# A nanobody against a bacterial glycine–tRNA ligase

This site on bacterial glycine–tRNA ligase poses a problem of mixed chemistry. Arginines and acidic side chains lie among small hydrophobic patches, spread over helices, strands and loops. A binder has to cover the greasy parts while replacing the water it strips from the polar ones.

Target sequence: MTVAVLPLVKKDGIAEVAKELELSLREEFTTFFDLSGAIGRRYRRMDEIGTPYCITVDYQSLDDRTVTLRYRDSMEQVRIGMDEIVSAIKEANKNYKRVEK

Starting nanobody: DVQLVESGGGLVQAGGSLRLSCAASGFTYDDYTEYWGRQAPGKGREWVSGITASSGFTAYASSVKGRFTISRDNAKNTLYLQMNNLKPEDTALYYCVKQGVLTEDTEEDEPPPTYWGQGTQVTVSS

Structure prediction before any mutation:
Amino acid sequence: MTVAVLPLVKKDGIAEVAKELELSLREEFTTFFDLSGAIGRRYRRMDEIGTPYCITVDYQSLDDRTVTLRYRDSMEQVRIGMDEIVSAIKEANKNYKRVEK
Amino acid sequence: DVQLVESGGGLVQAGGSLRLSCAASGFTYDDYTEYWGRQAPGKGREWVSGITASSGFTAYASSVKGRFTISRDNAKNTLYLQMNNLKPEDTALYYCVKQGVLTEDTEEDEPPPTYWGQGTQVTVSS
């Protein structure tokens, strides 16, 4: 299971928070970390290589410890707490496996 | 010109229920993410629950899972939080947030706007 971790911008501590988050998620998932280009282009690149989930860290993450979770299959986004990323992805994967069968 | 107005808070005994509403007006974005947060006195903000624009996915903080339900009514442009089996530790100012979704047009240094409600107080007595 692969999760991309994407800081929205390179400055103001956001990339550092995103990297710390990416390192913690490696305990549960295979992760990518990507700073390059506009966020929508990064989402497209992750879709093209088959990455099912993207986590985006932004200025609001610094305020309330939330991130954006983007689902590749629906292209929908939801704002979730950092502490709930692992459980949210595992729950989404349970639904995906049911659809396969 | 965008306003988010929460309502439905109040004082309730432990074990009780409340339904919070967040009415939005003046909203100009086609797609957004929505969530409820809360802040107890002297504490930091805590994310409670989020929902996708289509309502296809919902997520909950572990502390409220099974007790709270997020939903929305697109016709009324209103976000809801049904809170059941309330506990004293649920006491907080509850607020809704709307944030524009990230698109190909999102600039690296110009994140989409985030809109905050003023909040509605929920107090749970033992």

All structures and binding outcomes here are computed predictions, with no affinity measurements behind them. Numbering runs sequentially along each chain and follows no antibody scheme. Mutations are always in the binder, and each design is made from, and compared with, the baseline: the best design so far.

## CDR3 and the target's helices

The first design combines Val97 to Met with Glu104 to Ile. Val97 only grazes the target's Gln60, while Glu104 forms a salt bridge with its Arg44. With both introduced, predicted binding stays about the same. Met97 remains peripheral, and Ile104 lies against the target's Tyr43 and Arg44, hydrogen-bonding to the latter through its own backbone. These contacts may offset the lost charge pair.

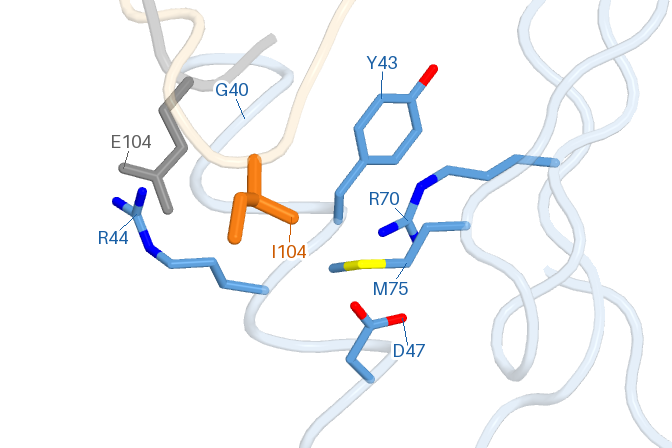
Glu104 to Ile near the target's Tyr43, Arg44 and Arg70, with the old side chain gray, the new one orange and target residues blue. In every panel, a dashed line is a polar contact in that particular model; some don't hold up in repeat predictions, and the text doesn't count them.

Gln99 hydrogen-bonds to the target's Arg79. If Gln99 to Trp is made, binding is predicted to be comparable. The indole rests against the target's Asp58, Gln60 and Arg79, apparently an even trade of a hydrogen bond for surface. The starting design remains the baseline.

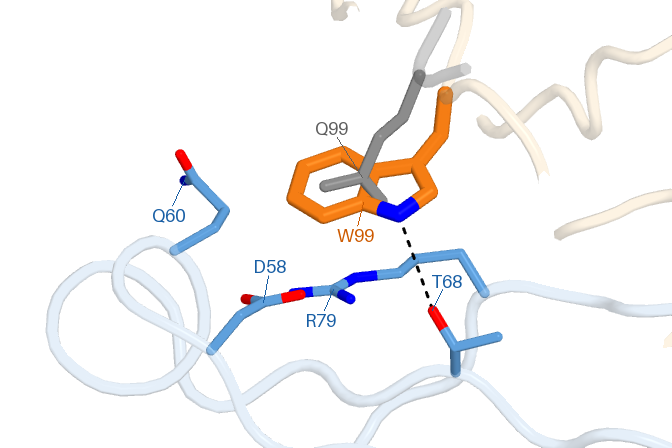
Gln99 to Trp beside the target's Asp58, Gln60 and Arg79.

## CDR1 and CDR2 along the target's strands

Thr52 hydrogen-bonds to the target's Glu76 and touches Val78. Incorporating Thr52 to Ile is expected to reduce affinity. Isoleucine covers the target's Glu76, Gln77 and Val78 but has no hydroxyl to offer the carboxylate. The binder's Ser55 picks up a hydrogen bond to Glu76, which seems insufficient compensation.

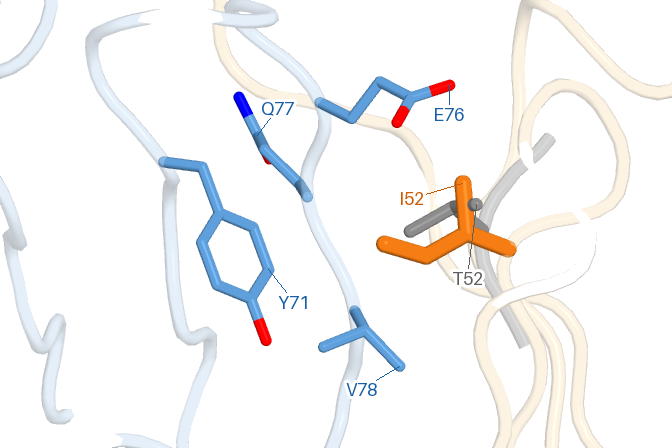
Thr52 to Ile beside the target's Glu76, Gln77 and Val78.

Next come Phe57 to Leu and, in CDR3, Thr114 to Ser. Phe57 leans on the target's Tyr71, and Thr114 hydrogen-bonds to its Gln60. The pair leaves the binder's predicted potency about unchanged. Leu57 still reaches Tyr71, while Ser114 hardly meets Gln60, suggesting that neither the ring nor that hydrogen bond is essential.

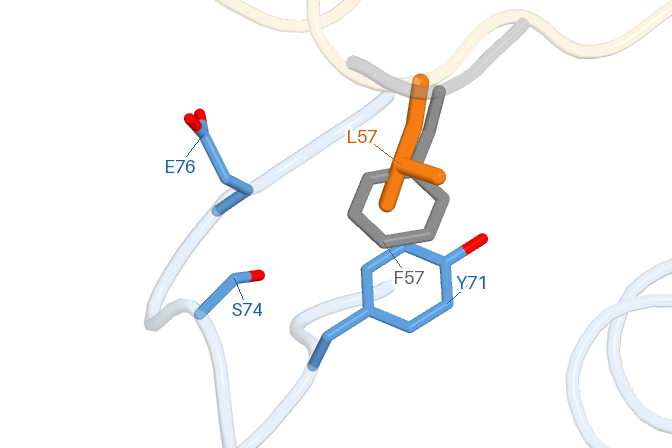
Phe57 to Leu near the target's Tyr71 and Glu76.

Thr33 to Gln is then paired with Thr52 to Glu. Thr33 sits against the target's Gln77 and Val78, and Thr52 is the partner of its Glu76. Against the baseline, this design is predicted to be weaker. Gln33 hydrogen-bonds to the target's Thr68 and the backbone of Arg79, but Glu52 brings a negative charge close to Glu76, and the binder's Ser54 loses its hold there. Repulsion is a plausible cause, though the mutations are not tested separately.

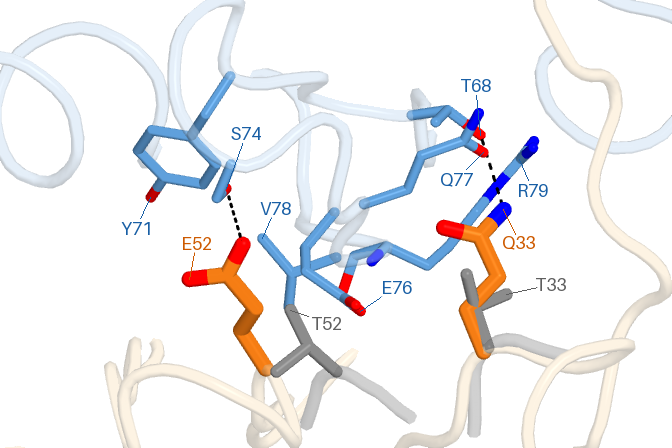
Thr33 to Gln and Thr52 to Glu near the target's Thr68, Glu76 and Arg79.

Another design takes Thr33 to Leu and Phe57 to Ile, replacing the residues that meet the target's Gln77 and Val78, and its Tyr71, respectively. With these introduced, modelled binding improves. The partners are unchanged, so the contacts do not explain the gain, although aliphatic side chains may fit this strand surface better. Both mutations enter the baseline.

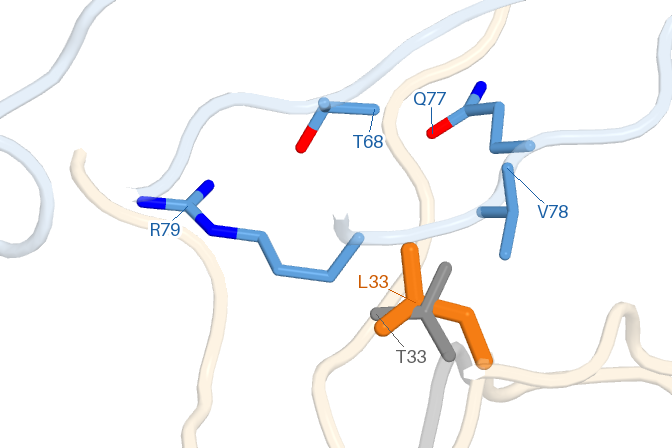
Thr33 to Leu beside the target's Gln77 and Val78.

Tyr35 hydrogen-bonds to the target's Gln60 and lies against Arg79, while Ser54 hydrogen-bonds to its Glu76. If Tyr35 to Glu and Ser54 to Tyr are made, predicted binding is far poorer. No reliable binding geometry emerges, so there are no new contacts to read. An acid near the target's Asp64 could be responsible, as could a bulky ring beside Glu76.

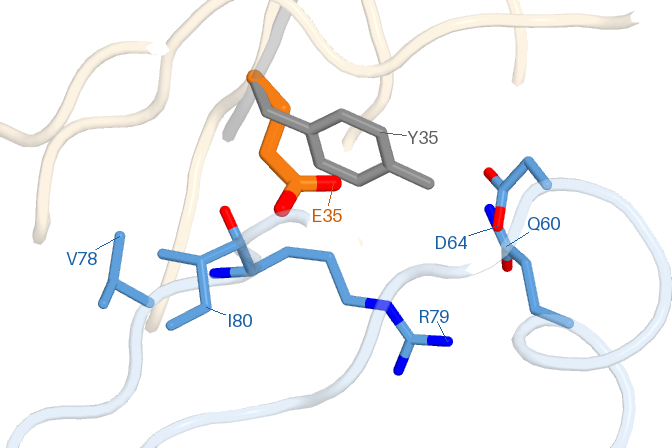
Tyr35 to Glu, overlaid on the earlier design's pose, near the target's Gln60, Asp64 and Arg79.

Thr52 still bonds to the target's Glu76 and touches Gln77 and Val78. Incorporating Thr52 to Lys is not expected to alter affinity appreciably. Lysine forms a salt bridge with Glu76, but the binder's Ser54 loses its hydrogen bond and Ile57 leaves the target's Tyr71. The gains and losses seem to cancel, and threonine stays.

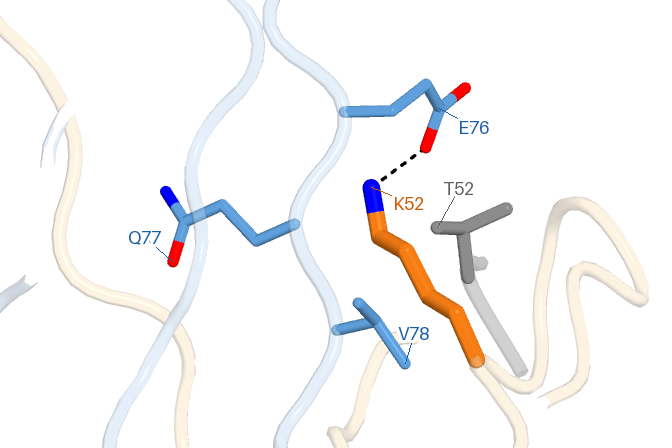
Thr52 to Lys beside the target's Glu76, Gln77 and Val78.

## The target's loops and the middle of the interface

In CDR3, Asp109 pairs with the target's Lys11 in the starting model, but in the current baseline it only brushes Val9. Asp109 to Asn renders the binder more potent in the prediction. The amide hydrogen-bonds to the target's backbone at Leu8, Gly37 and Ile39, and nestles against Leu8 and Ala38. Unlike a carboxylate, it can donate hydrogen bonds as well as accept them, which probably suits exposed backbone. Asn109 is carried forward.

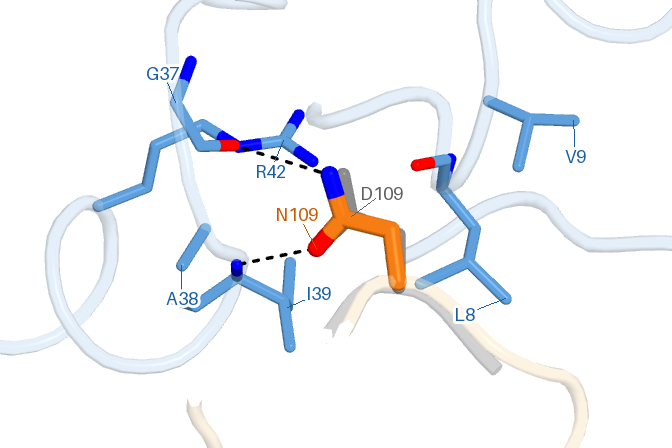
Asp109 to Asn among the target's Leu8, Val9, Gly37, Ala38 and Ile39.

Gly50, in CDR2, makes only glancing contact with the target's Val78 and Arg79. Set against the baseline, Gly50 to Tyr is predicted to be much weaker. The tyrosine hydrogen-bonds to the target's Tyr71 and meets Val78 and Ile80. Farther away, however, the binder's Leu102 loses the target's Leu8, and Glu104 loses its bonds to Arg44 and Arg70. The ring may act as a wedge that disturbs the seating of CDR3.

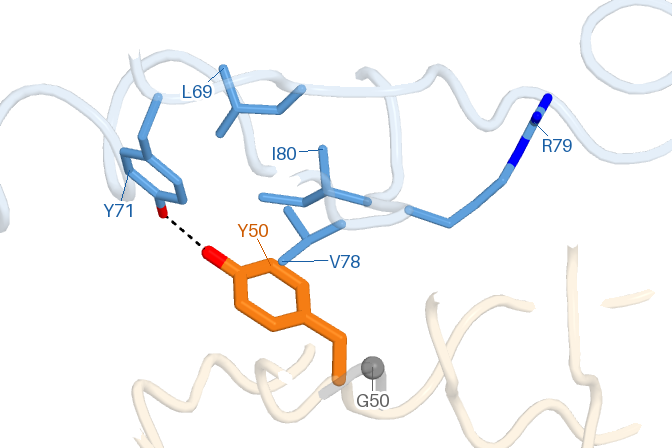
Gly50 to Tyr near the target's Tyr71, Val78 and Ile80.

Leu102 to Phe comes together with Asn109 to Val. Leu102 fits against the target's Leu8 and Ile39 and makes a backbone hydrogen bond to Gln77, while Asn109 holds the loop backbone. With both introduced, computed binding weakens greatly. Phe102 keeps the leucine's contacts and adds the target's Tyr43, whereas Val109 finds no lasting partner. The missing amide is the likelier cause, but the phenylalanine may contribute.

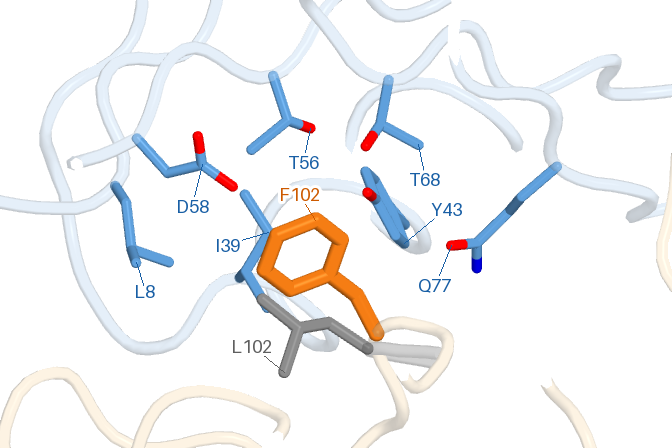
Leu102 to Phe near the target's Leu8, Ile39, Tyr43 and Gln77.

Tyr35 to His and Ser54 to Gly replace residues that hydrogen-bond to the target's Gln60 and Glu76, respectively. If both are made, binding is predicted to be poorer. His35 keeps the tyrosine's contact with the target's Arg79 but not the bond to Gln60, and Gly54 scarcely reaches Glu76. Losing either hydroxyl could account for the decline.

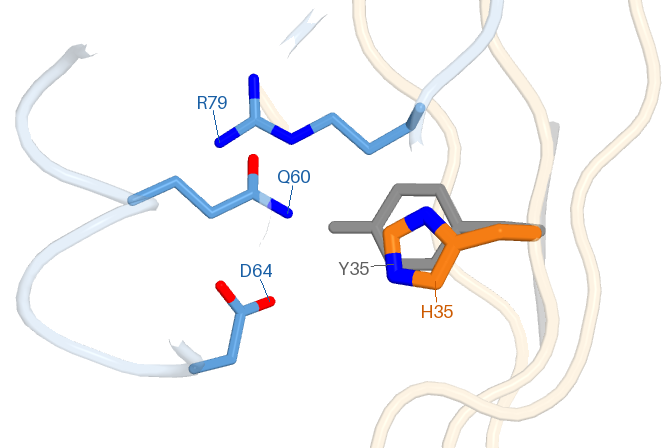
Tyr35 to His near the target's Gln60, Asp64 and Arg79.

The next design changes only Asn109, the partner of the target's backbone at Leu8, Gly37 and Ile39. Incorporating Asn109 to His is expected to reduce affinity. Histidine makes no persistent contact with the target. Polarity alone therefore seems insufficient, and the amide's size and geometry probably matter.

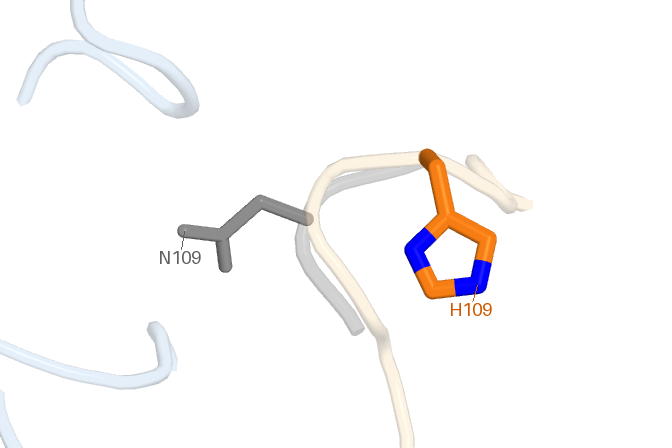
Asn109 to His, with the old binder overlaid on the new pose and no target residue near enough to draw.

Tyr35 to Ala is combined with Ile57 to Trp. The tyrosine engages the target's Gln60 and Arg79, and the isoleucine its Tyr71. Together the mutations render the binder far less potent in the model. Trp57 touches the target's Tyr71 and Val78, but Ala35 has no stable contact. The vacancy left by the tyrosine is a likely cost, though the tryptophan's bulk cannot be excluded.

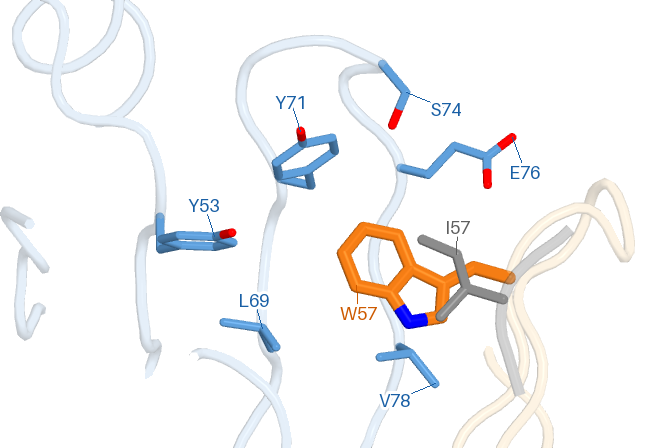
Ile57 to Trp near the target's Tyr71, Glu76 and Val78.

## Around the target's Glu76, Gly40 and Gln60

Thr52 to Ser is paired with Thr106 to Asp. Thr52 bonds to the target's Glu76 and touches Gln77 and Val78. Thr106 touches the target's Ile39 and forms a main-chain hydrogen bond with Gly40. Relative to the baseline, the design is predicted to be stronger. Both hydrogen bonds survive, and the binder's Ile57 now reaches Val78. Serine may make room for it, and aspartate may suit the start of an arginine-rich helix, but the credit cannot be divided. Both are carried forward.

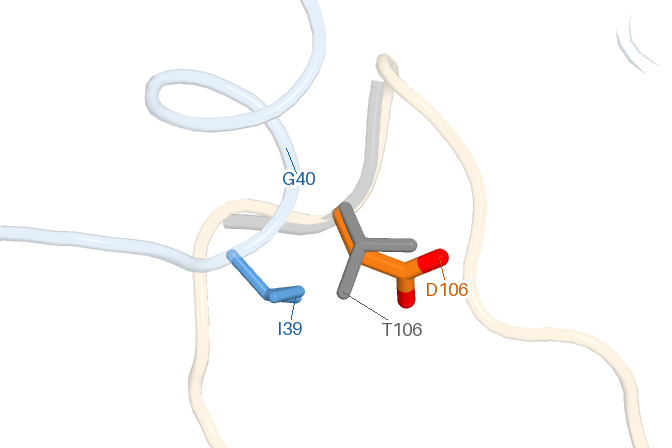
Thr106 to Asp beside the target's Ile39 and Gly40.

Ser52 to Ile and Asp106 to Ser then replace those same partners of the target's Glu76 and Gly40. With these introduced, predicted binding weakens. Ser106 keeps the main-chain bond. Ile52 covers the target's Glu76, Gln77 and Val78 without a hydrogen bond, and Ile57 loses its contacts. This echoes the earlier isoleucine at 52, although the lost charge at 106 may also count.

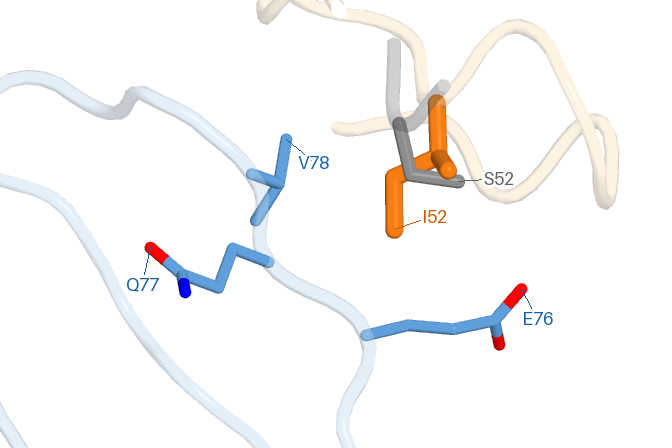
Ser52 to Ile beside the target's Glu76, Gln77 and Val78.

In this baseline, Tyr35 hydrogen-bonds to the target's Gln60 and Asp64 and rests on Arg79. If Tyr35 to Asp is made, binding is predicted to be far poorer. The complex no longer settles into a trustworthy arrangement. This lone mutation shows the position's importance, probably because aspartate lacks the ring's reach and would be repelled by Asp64.

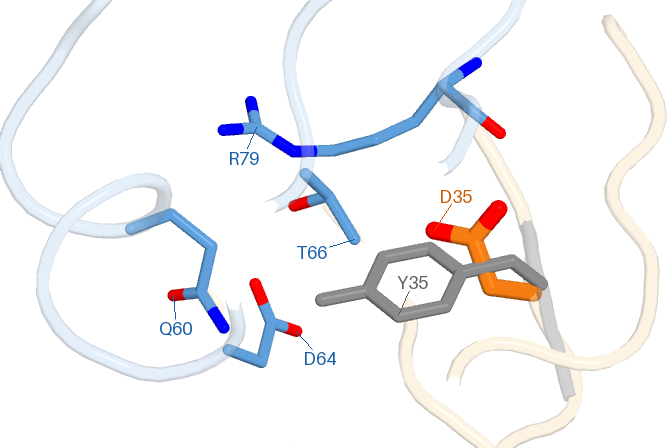
Tyr35 to Asp, overlaid on the earlier design's pose, near the target's Gln60, Asp64 and Arg79.

Tyr35 to Leu, with Asp106 to Thr, replaces that tyrosine and the main-chain partner of the target's Gly40. Incorporating the pair is expected to reduce affinity. Leu35 touches the target's Arg79 but cannot bond to Gln60 or Asp64. Thr106 meets its Ile39 but loses the Gly40 bond, and the binder's Glu104 loses its bonds to Arg44 and Arg70. Either change may be responsible.

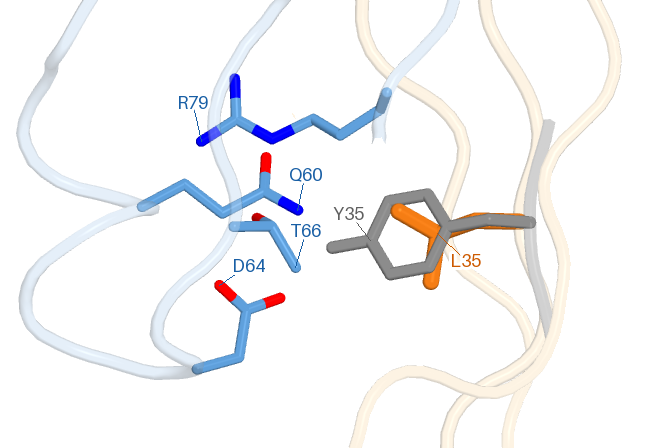
Tyr35 to Leu near the target's Gln60, Asp64 and Arg79.

Ile51 lies just within reach of the target's Val78. Ile51 to Val leaves the binder neither more nor less potent in the prediction. Valine is equally marginal to the interface, presumably why the change matters so little, and isoleucine stays.

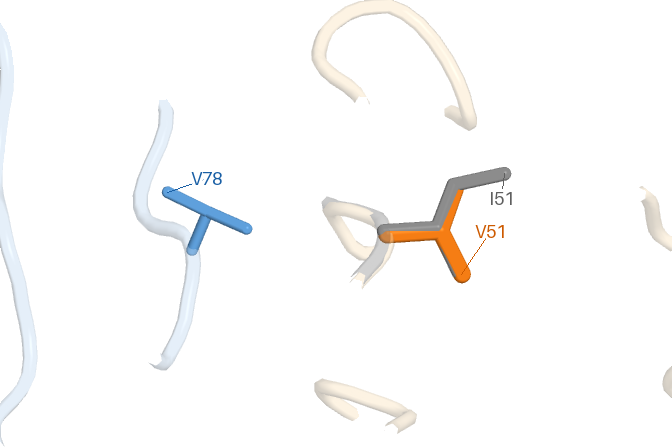
Ile51 to Val near the target's Val78.

## The whole interface

The best design carries Thr33 to Leu, Thr52 to Ser, Phe57 to Ile, Thr106 to Asp and Asp109 to Asn. It is predicted to bind far better than the start, with a confidently modelled interface.

Final nanobody: DVQLVESGGGLVQAGGSLRLSCAASGFTYDDYLEYWGRQAPGKGREWVSGISASSGITAYASSVKGRFTISRDNAKNTLYLQMNNLKPEDTALYYCVKQGVLTEDDEENEPPPTYWGQGTQVTVSS

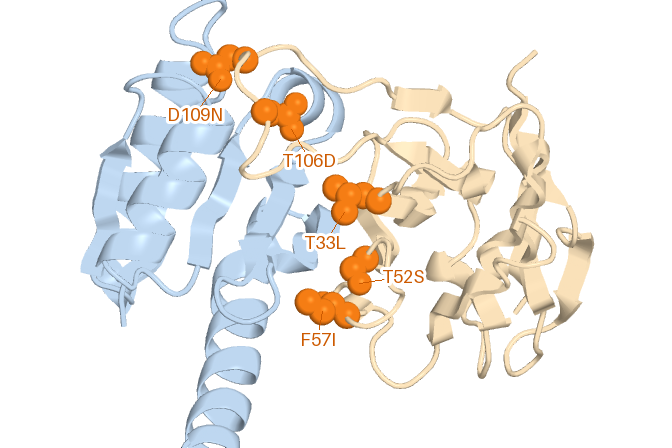
The final complex, with the target pale blue, the binder pale orange and the side chains that differ from the start as orange spheres.

Along the target's strands, the predictions favor tyrosine at binder position 35, bonding to the target's Gln60 and Asp64 while lying against Arg79. They favor small hydroxyl side chains at 52 and 54 for its Glu76, flanked by aliphatic residues at 33 and 57 that cover Val78 and Tyr71. The framework's Trp47, never varied, rests on the target's Thr66 and Ile80.

In CDR3, the clearest preference is asparagine at 109, facing the target's exposed loop backbone. Leu102 supplies hydrophobic contact with the target's Leu8 and Ile39, Asp106 bonds to its Gly40, and Glu104 and Glu107 pair with its arginines.

The predictions argue against replacing Tyr35, especially with an acid, against bulk at 50, against isoleucine or glutamate at 52, and against losing the amide at 109. They favor side chains that satisfy the target's polar groups without crowding their neighbors.